# Tuning a nanobody against an archaeal lactoylglutation lyase

The target is lactoylglutation lyase from Archaea, or possibly one domain of it.

Target sequence: MYFEEEDLDSFLKKLKEMNSIEYVHELKEQPWGQRVIRFYDPDMHIIEVGEPMESVVKRLLSEGLPVEETSKRTLMPEEFVRQFL

Starting nanobody: EVQLVESGGGLVQTGGSLRLSCTASGSISSFDVMGWYRQVPGTQYELVAGINIDGTPTYEDSVKGRFTISRDNAKNTLYLQMNSLKPEDTGMYYCAGFTYGGPRDSWGQGTQVTVSS

Structure prediction before any mutation:
Amino acid sequence: MYFEEEDLDSFLKKLKEMNSIEYVHELKEQPWGQRVIRFYDPDMHIIEVGEPMESVVKRLLSEGLPVEETSKRTLMPEEFVRQFL
Amino acid sequence: EVQLVESGGGLVQTGGSLRLSCTASGSISSFDVMGWYRQVPGTQYELVAGINIDGTPTYEDSVKGRFTISRDNAKNTLYLQMNSLKPEDTGMYYCAGFTYGGPRDSWGQGTQVTVSS
Repeated sequence: MYFEEEDLDSFLKKLKEMNSIEYVHELKEQPWGQRVIRFYDPDMHIIEVGEPMESVVKRLLSEGLPVEETSKRTLMPEEFVRQFL
Repeated sequence: EVQLVESGGGLVQTGGSLRLSCTASGSISSFDVMGWYRQVPGTQYELVAGINIDGTPTYEDSVKGRFTISRDNAKNTLYLQMNSLKPEDTGMYYCAGFTYGGPRDSWGQGTQVTVSS
């Protein structure tokens, strides 16, 4: 099951405060810039939470990546990336 | 779950060529984006070539003019033609596919490319 969170850091902080959560892996950044976390629900189904690609593009631009490099990393058109300048 | 399996890697001399194949267990049209990534052990993954969400190819600057990405939907296969290989191209090459609004990225197990001088 997949969900999106714009502020994954805040979500993860809240999740860790629950103390009962079993994680598949630690917070992970995919090569296309998306950060994801996977953990188990009470029935041991895998829940995946990831950043929306809009948030990824905004973050990469704010870190100083140029439009062309942001577009290459995320495989999003430059037109999409420019919307967030 | 779509499984991706890479093949076509190997040992080749500088200036040589290899063609990598990535065959999917299901339809590759289920992915919004597909690409080839490479890694030297102990480093981060580097995008080598991708097919953007609009269907156009993109290439890392160091491989432009030497590598060609292509896709054959009928065969559920993504290709990477690698020409004029250099020792710097040595690494493990992974095929990946993902969906921007969806739950899953799929990664192959990788195929080793080694370019000797």

The site spans strands, loops and helices. It includes the target's hydrophobic loop residues P31, W32, L75, M76 and P77, its aromatic Y2, and its charged R38, E48 and K72. The starting binder meets this surface with all three CDR loops and part of its framework.

Numbering runs sequentially along each chain and follows no antibody scheme. All structures and outcomes here are a model's predictions, plausible but unverified by experiment. Each mutant is made from, and compared with, the best design so far, called the template.

## I53->L

Is the I53->L mutant worth pursuing for binding?

Not for binding, which is predicted to stay about the same. The binder's I53, in CDR2, rests against target P77, whereas leucine finds no lasting partner. Elsewhere, binder L47 gains contact with target K72, and binder D105 loses its hydrogen bond to target Q30. The starting design remains the template.

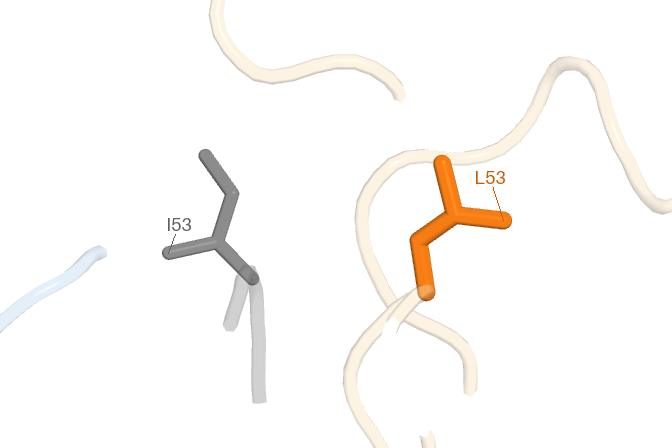
I53->L, with the old binder laid onto the new pose, the old side chain gray and the new one orange; target residues, blue in close-ups, are too distant to appear. The close-ups each come from a single predicted structure, whose polar contacts are dashed; only those that persist from model to model count as bonds in the text.

## N52->S and F98->S

What's the verdict on N52->S with F98->S?

Unfavourable, with weaker predicted binding. In the template, binder N52 in CDR2 grazes target L75, and binder F98 in CDR3 lies against target W32 and L75. The mutant cannot be placed reliably on the target, so its contacts are unknown. Losing the aromatic ring is a plausible cause, but the two replacements cannot be judged separately.

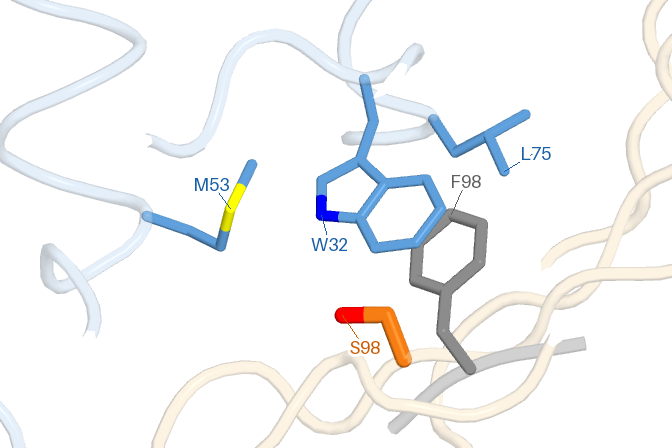
F98->S, shown with target W32, M53 and L75.

## D54->N and D105->E

Would D54->N with D105->E disrupt binding to the target?

No, the pair is predicted to enhance binding. In CDR2, binder D54 only brushes target P77, while asparagine settles against it and hydrogen-bonds to target E79. Removing a negative charge near that glutamate may help. In CDR3, binder E105 keeps the aspartate's contacts with the target: a hydrogen bond to Q30, packing against W32, a salt bridge to R38 and a like charge nearby at E48. Neither replacement can be credited alone, and both enter the template.

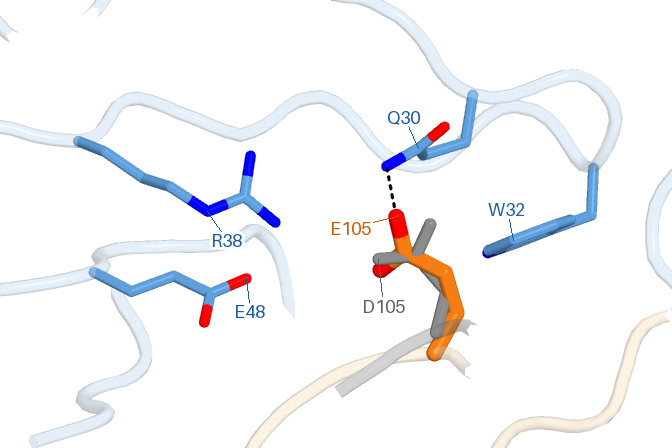
D105->E among target Q30, W32, R38 and E48.

## G101->R

Which word fits the G101->R mutant's binding: stronger or weaker?

Stronger, by a large predicted margin. The binder's G101, in CDR3, hardly reaches target Y2 and E4. Arginine lies against the tyrosine and forms a salt bridge with the glutamate, so its length and charge appear to suit these strand residues. The wider interface shifts too: binder I53 gains target M76, for example, while binder Y37 and Y45 leave target P31. R101 joins the template.

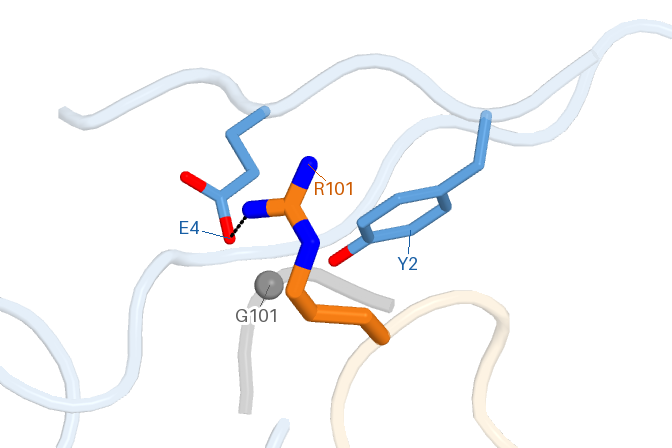
G101->R beside target Y2 and E4.

## G102->P

Is G102->P worth pursuing for binding?

Yes, this mutant is predicted to bind better. The binder's G102 only skims target Y2 and E48. Proline sits against Y2, and neighbouring binder R101 now packs against target E4 as well as pairing with its charge. The proline ring probably both adds surface and steadies CDR3. P102 is carried forward.

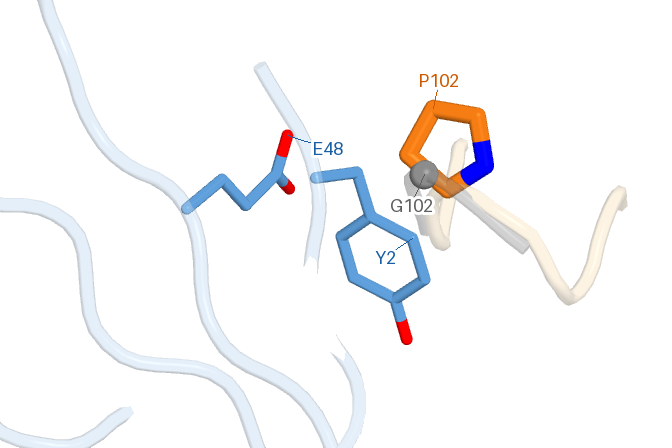
G102->P with target Y2 and E48.

## P103->G

What's the verdict on P103->G?

Unfavourable, with far weaker modelled binding. The binder's P103, in CDR3, nestles among target Y2, Q30, Q34 and V36. Glycine gives up that packing for a backbone hydrogen bond to target R38, which seems poor compensation for lost surface and a looser loop. The template keeps P103.

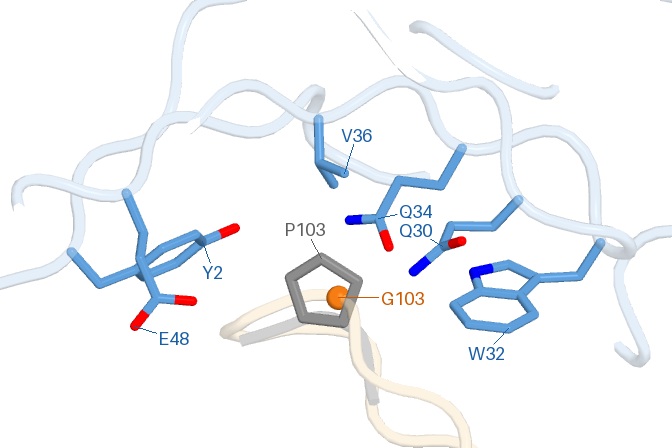
P103->G with target Y2, Q30, W32, Q34, V36 and E48.

## I53->Y and Y100->S

Would I53->Y with Y100->S disrupt binding?

Yes, binding is predicted to be badly disrupted. The binder's Y100, in CDR3, lies against target W32, M53 and M76 and hydrogen-bonds to the backbone of target T74. Of these, serine keeps only M53, though its backbone bonds to target Y2 and Q34. Binder Y53 still touches target M76, but loses target P77 and a backbone hydrogen bond with target L75. Either replacement could be responsible, and neither is kept.

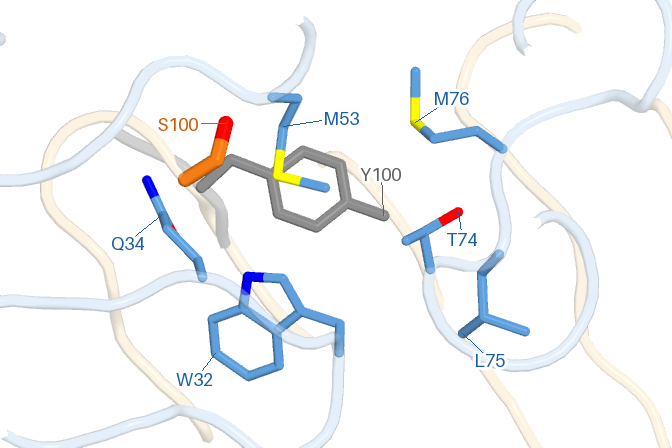
Y100->S with target W32, Q34, M53, T74, L75 and M76.

## R101->Y

Is binding stronger or weaker with R101->Y?

Neither; it is predicted to be about equal. Tyrosine gives up the salt bridge but still lies against target Y2 and E4. It also reaches target P52 and M53, hydrogen-bonding to the latter's backbone. These additions may offset the lost charge pair, suggesting that a positive charge is optional here. The template retains R101.

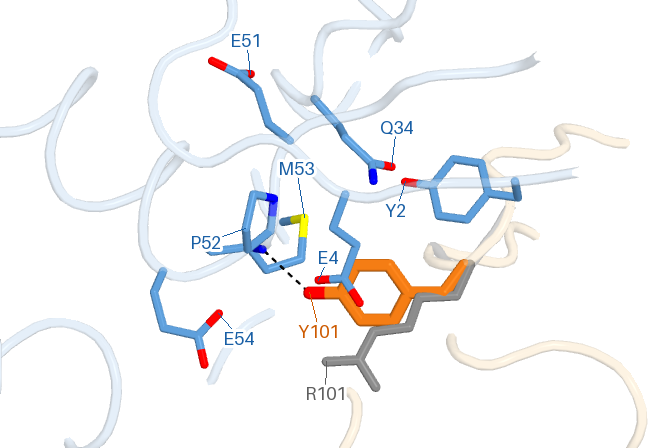
R101->Y amid target residues including Y2, E4, P52 and M53.

## I53->M and T58->E

Is the mutant with I53->M and T58->E worth pursuing?

Not for binding, which is essentially unchanged in the model. Like isoleucine, the binder's new methionine rests on target M76 and P77 and keeps the backbone hydrogen bond with target L75. Binder position 58, also in CDR2, stays peripheral: threonine brushes target K72 and L75, and glutamate brushes target S71. Neither replacement is adopted.

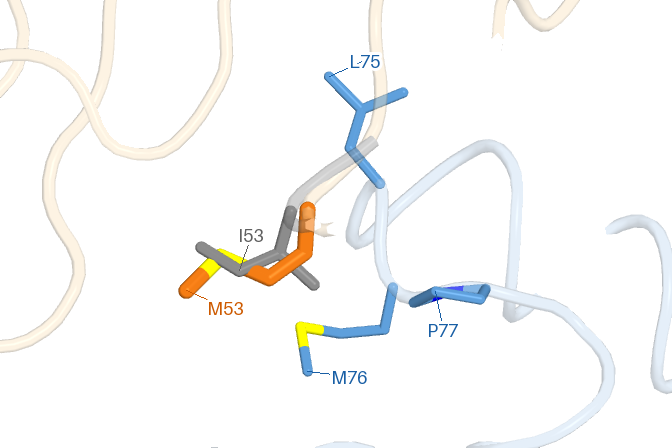
I53->M beside target L75, M76 and P77.

## P102->M

What's the verdict on P102->M?

Unfavourable: predicted binding weakens. Methionine touches target Y2 as proline does, but binder R101 no longer packs against target E4. That packing is also absent with glycine at position 102, so proline may matter for how it shapes the loop and presents its neighbour. P102 stays.

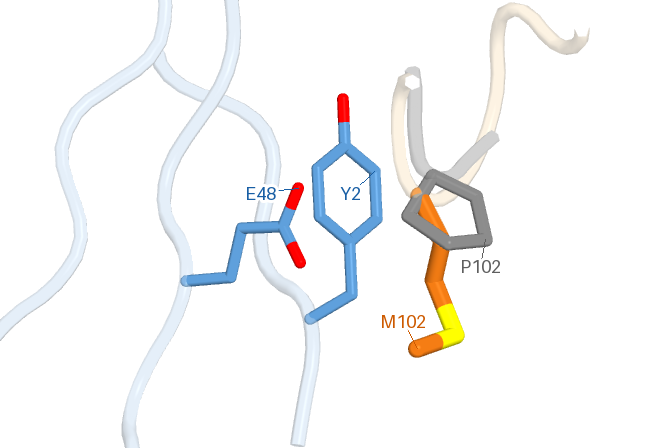
P102->M with target Y2 and E48.

## F98->N

Would F98->N disrupt binding to the target?

Yes, binding is expected to suffer. Asparagine still touches target W32, but a small polar amide is probably a poorer partner for tryptophan than a phenyl ring. Other contacts slip too: binder L47, P103 and E105 lose their packing against target K72, Q30 and P31, respectively. The template keeps F98.

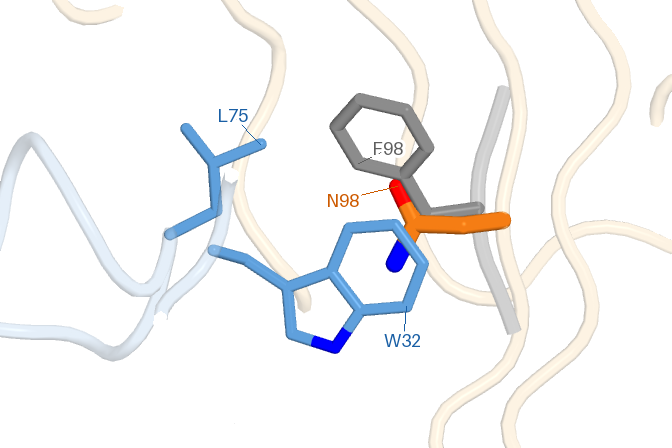
F98->N with target W32 and L75.

## Y59->K and P103->L

Stronger or weaker: which describes binding with Y59->K and P103->L?

Weaker, and by a wide margin in the prediction. Binder position 59, in CDR2, scarcely meets target K72 before or after. Leucine at binder position 103 keeps target Q30, Q34 and V36 and adds W32, but loses Y2. The contacts point more toward the loss of proline, although a lysine near target K72 could also contribute. Both replacements are dropped.

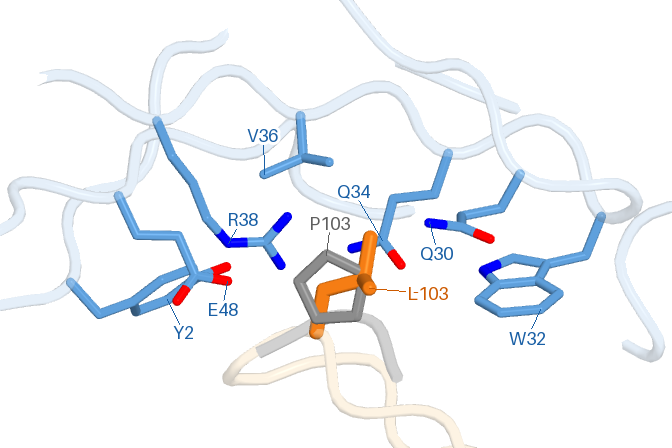
P103->L amid target residues including Y2, Q30, W32, Q34 and V36.

## Y100->V

Is Y100->V worth pursuing for binding?

No, this mutant is predicted to bind far worse. Valine retains packing with target W32 and M53 and the backbone hydrogen bond to target Q34. It loses target M76 and the hydrogen bond to target T74, probably because it is too short to span the space that tyrosine fills. Y100 stays.

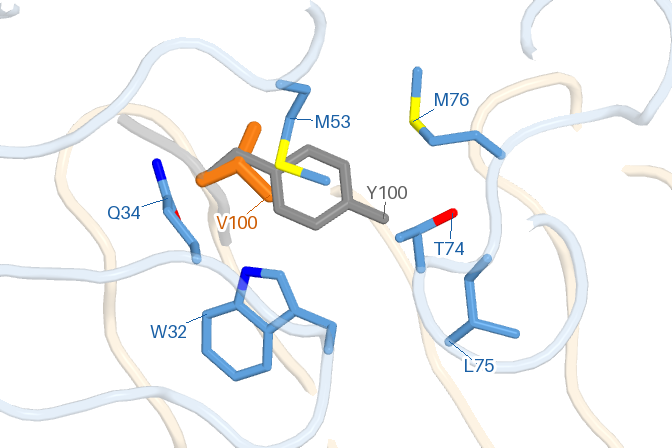
Y100->V with target W32, Q34, M53, T74, L75 and M76.

## P103->V and R104->Y

What's the verdict on P103->V with R104->Y?

Unfavourable, with weaker computed binding. Valine keeps target Q30, Q34 and V36 and makes backbone hydrogen bonds to target R38 and E48, but loses target Y2. Next along CDR3, binder R104 forms a salt bridge with target E48 while sitting near the like charge of target R38; tyrosine merely grazes target W32. Either loss could explain the result, and the template is unchanged.

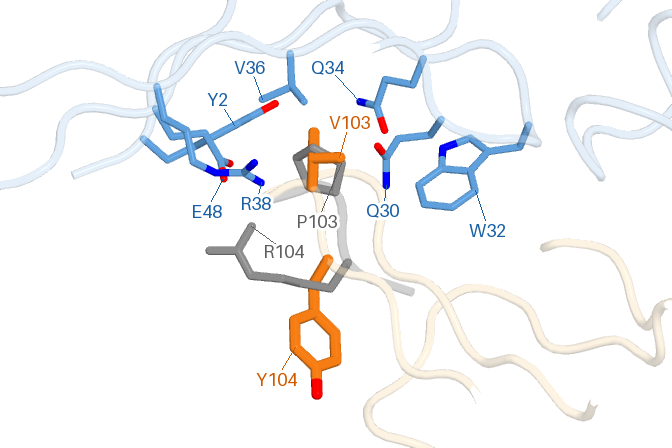
P103->V and R104->Y amid target residues including Y2, W32, R38 and E48.

## Y100->F

Would Y100->F disrupt binding?

No, predicted binding looks undisturbed. Phenylalanine preserves the packing against target W32, M53 and M76 and the backbone hydrogen bond to target Q34. Only the hydroxyl's bond to target T74 disappears, which suggests that the ring does most of the work. With no clear gain, the template keeps Y100.

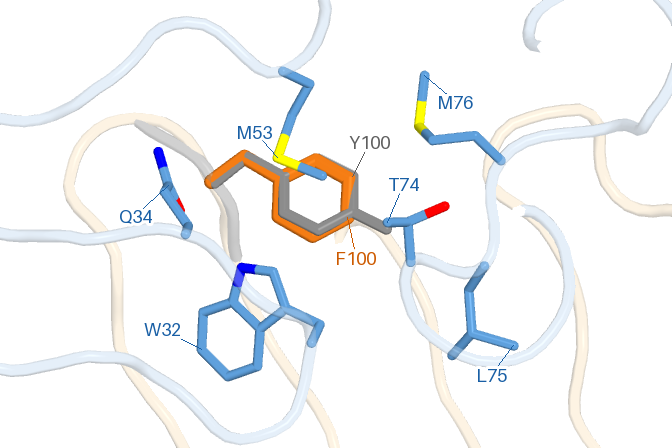
Y100->F with target W32, Q34, M53, T74, L75 and M76.

## N54->P

Does N54->P make binding stronger or weaker?

Weaker, according to the model. The binder's N54 rests on target P77, while proline holds no stable contact. Its neighbours suffer too: binder N52 leaves target L75, and binder I53 loses target M76 and its backbone hydrogen bond with target L75. Proline's restricted backbone probably bends CDR2 away from this target loop. N54 stays.

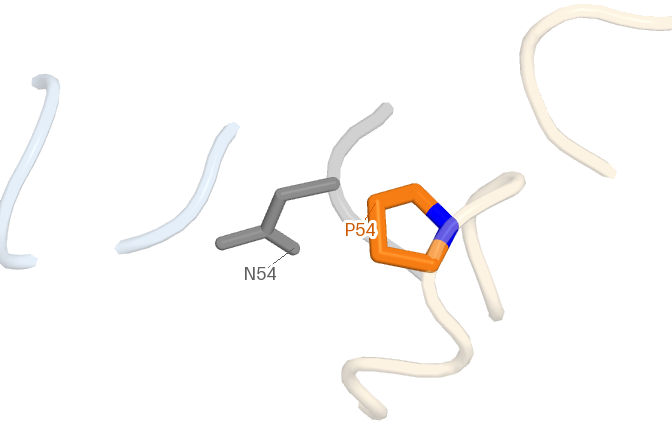
N54->P, with the old binder laid onto the new pose and no target residue near enough to draw.

## Y100->R

Is the Y100->R mutant worth pursuing for binding?

No, it is expected to bind far worse. Arginine keeps target M53 and hydrogen-bonds to the backbones of target T74 and L75, but loses the packing against target W32 and M76. Binder I53 also loses its hold on target L75 and M76. Polar bonds from a charged side chain apparently cannot stand in for a ring in this hydrophobic spot. The replacement is not kept.

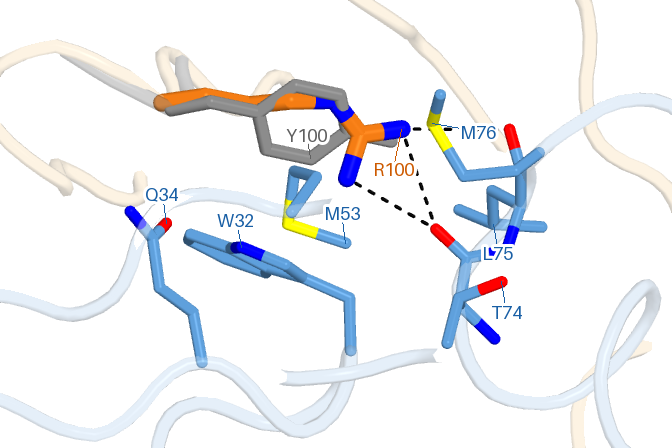
Y100->R with target W32, Q34, M53, T74, L75 and M76.

## D54->N, G101->R, P102 and E105 together

Which design comes out best overall?

It is the last template, carrying D54->N, G101->R, G102->P and D105->E. It is predicted to bind far better than the starting design, and its interface is modelled with confidence.

Final sequence: EVQLVESGGGLVQTGGSLRLSCTASGSISSFDVMGWYRQVPGTQYELVAGININGTPTYEDSVKGRFTISRDNAKNTLYLQMNSLKPEDTGMYYCAGFTYRPPRESWGQGTQVTVSS

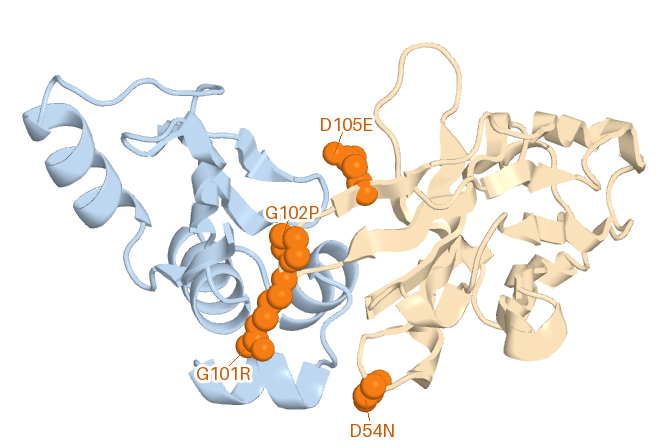
The final complex, with the target pale blue, the binder pale orange and side chains that differ from the start as orange spheres.

What does this target want from a binder?

The predictions favour an interface carried largely by CDR3. Binder position 100 needs an aromatic ring, tyrosine or phenylalanine, against target W32, M53 and M76, and binder F98 adds another against W32. Binder position 101 suits a large side chain, arginine or tyrosine, that reaches target Y2 and E4. Prolines are favoured at binder positions 102 and 103, where both touch target Y2. Binder R104 and E105 form salt bridges with target E48 and K28 in the final model, though neither position is tested alone.

In CDR2, the predictions favour a backbone lying close to target L75, M76 and P77. Binder position 53 tolerates isoleucine, leucine or methionine in the settings tried, and asparagine does better than proline at position 54.

They argue against small or charged side chains at binder position 100, small polar ones at 98, methionine at 102 and glycine at 103. They also discourage trading snug packing for extra hydrogen bonds at positions 100 and 103.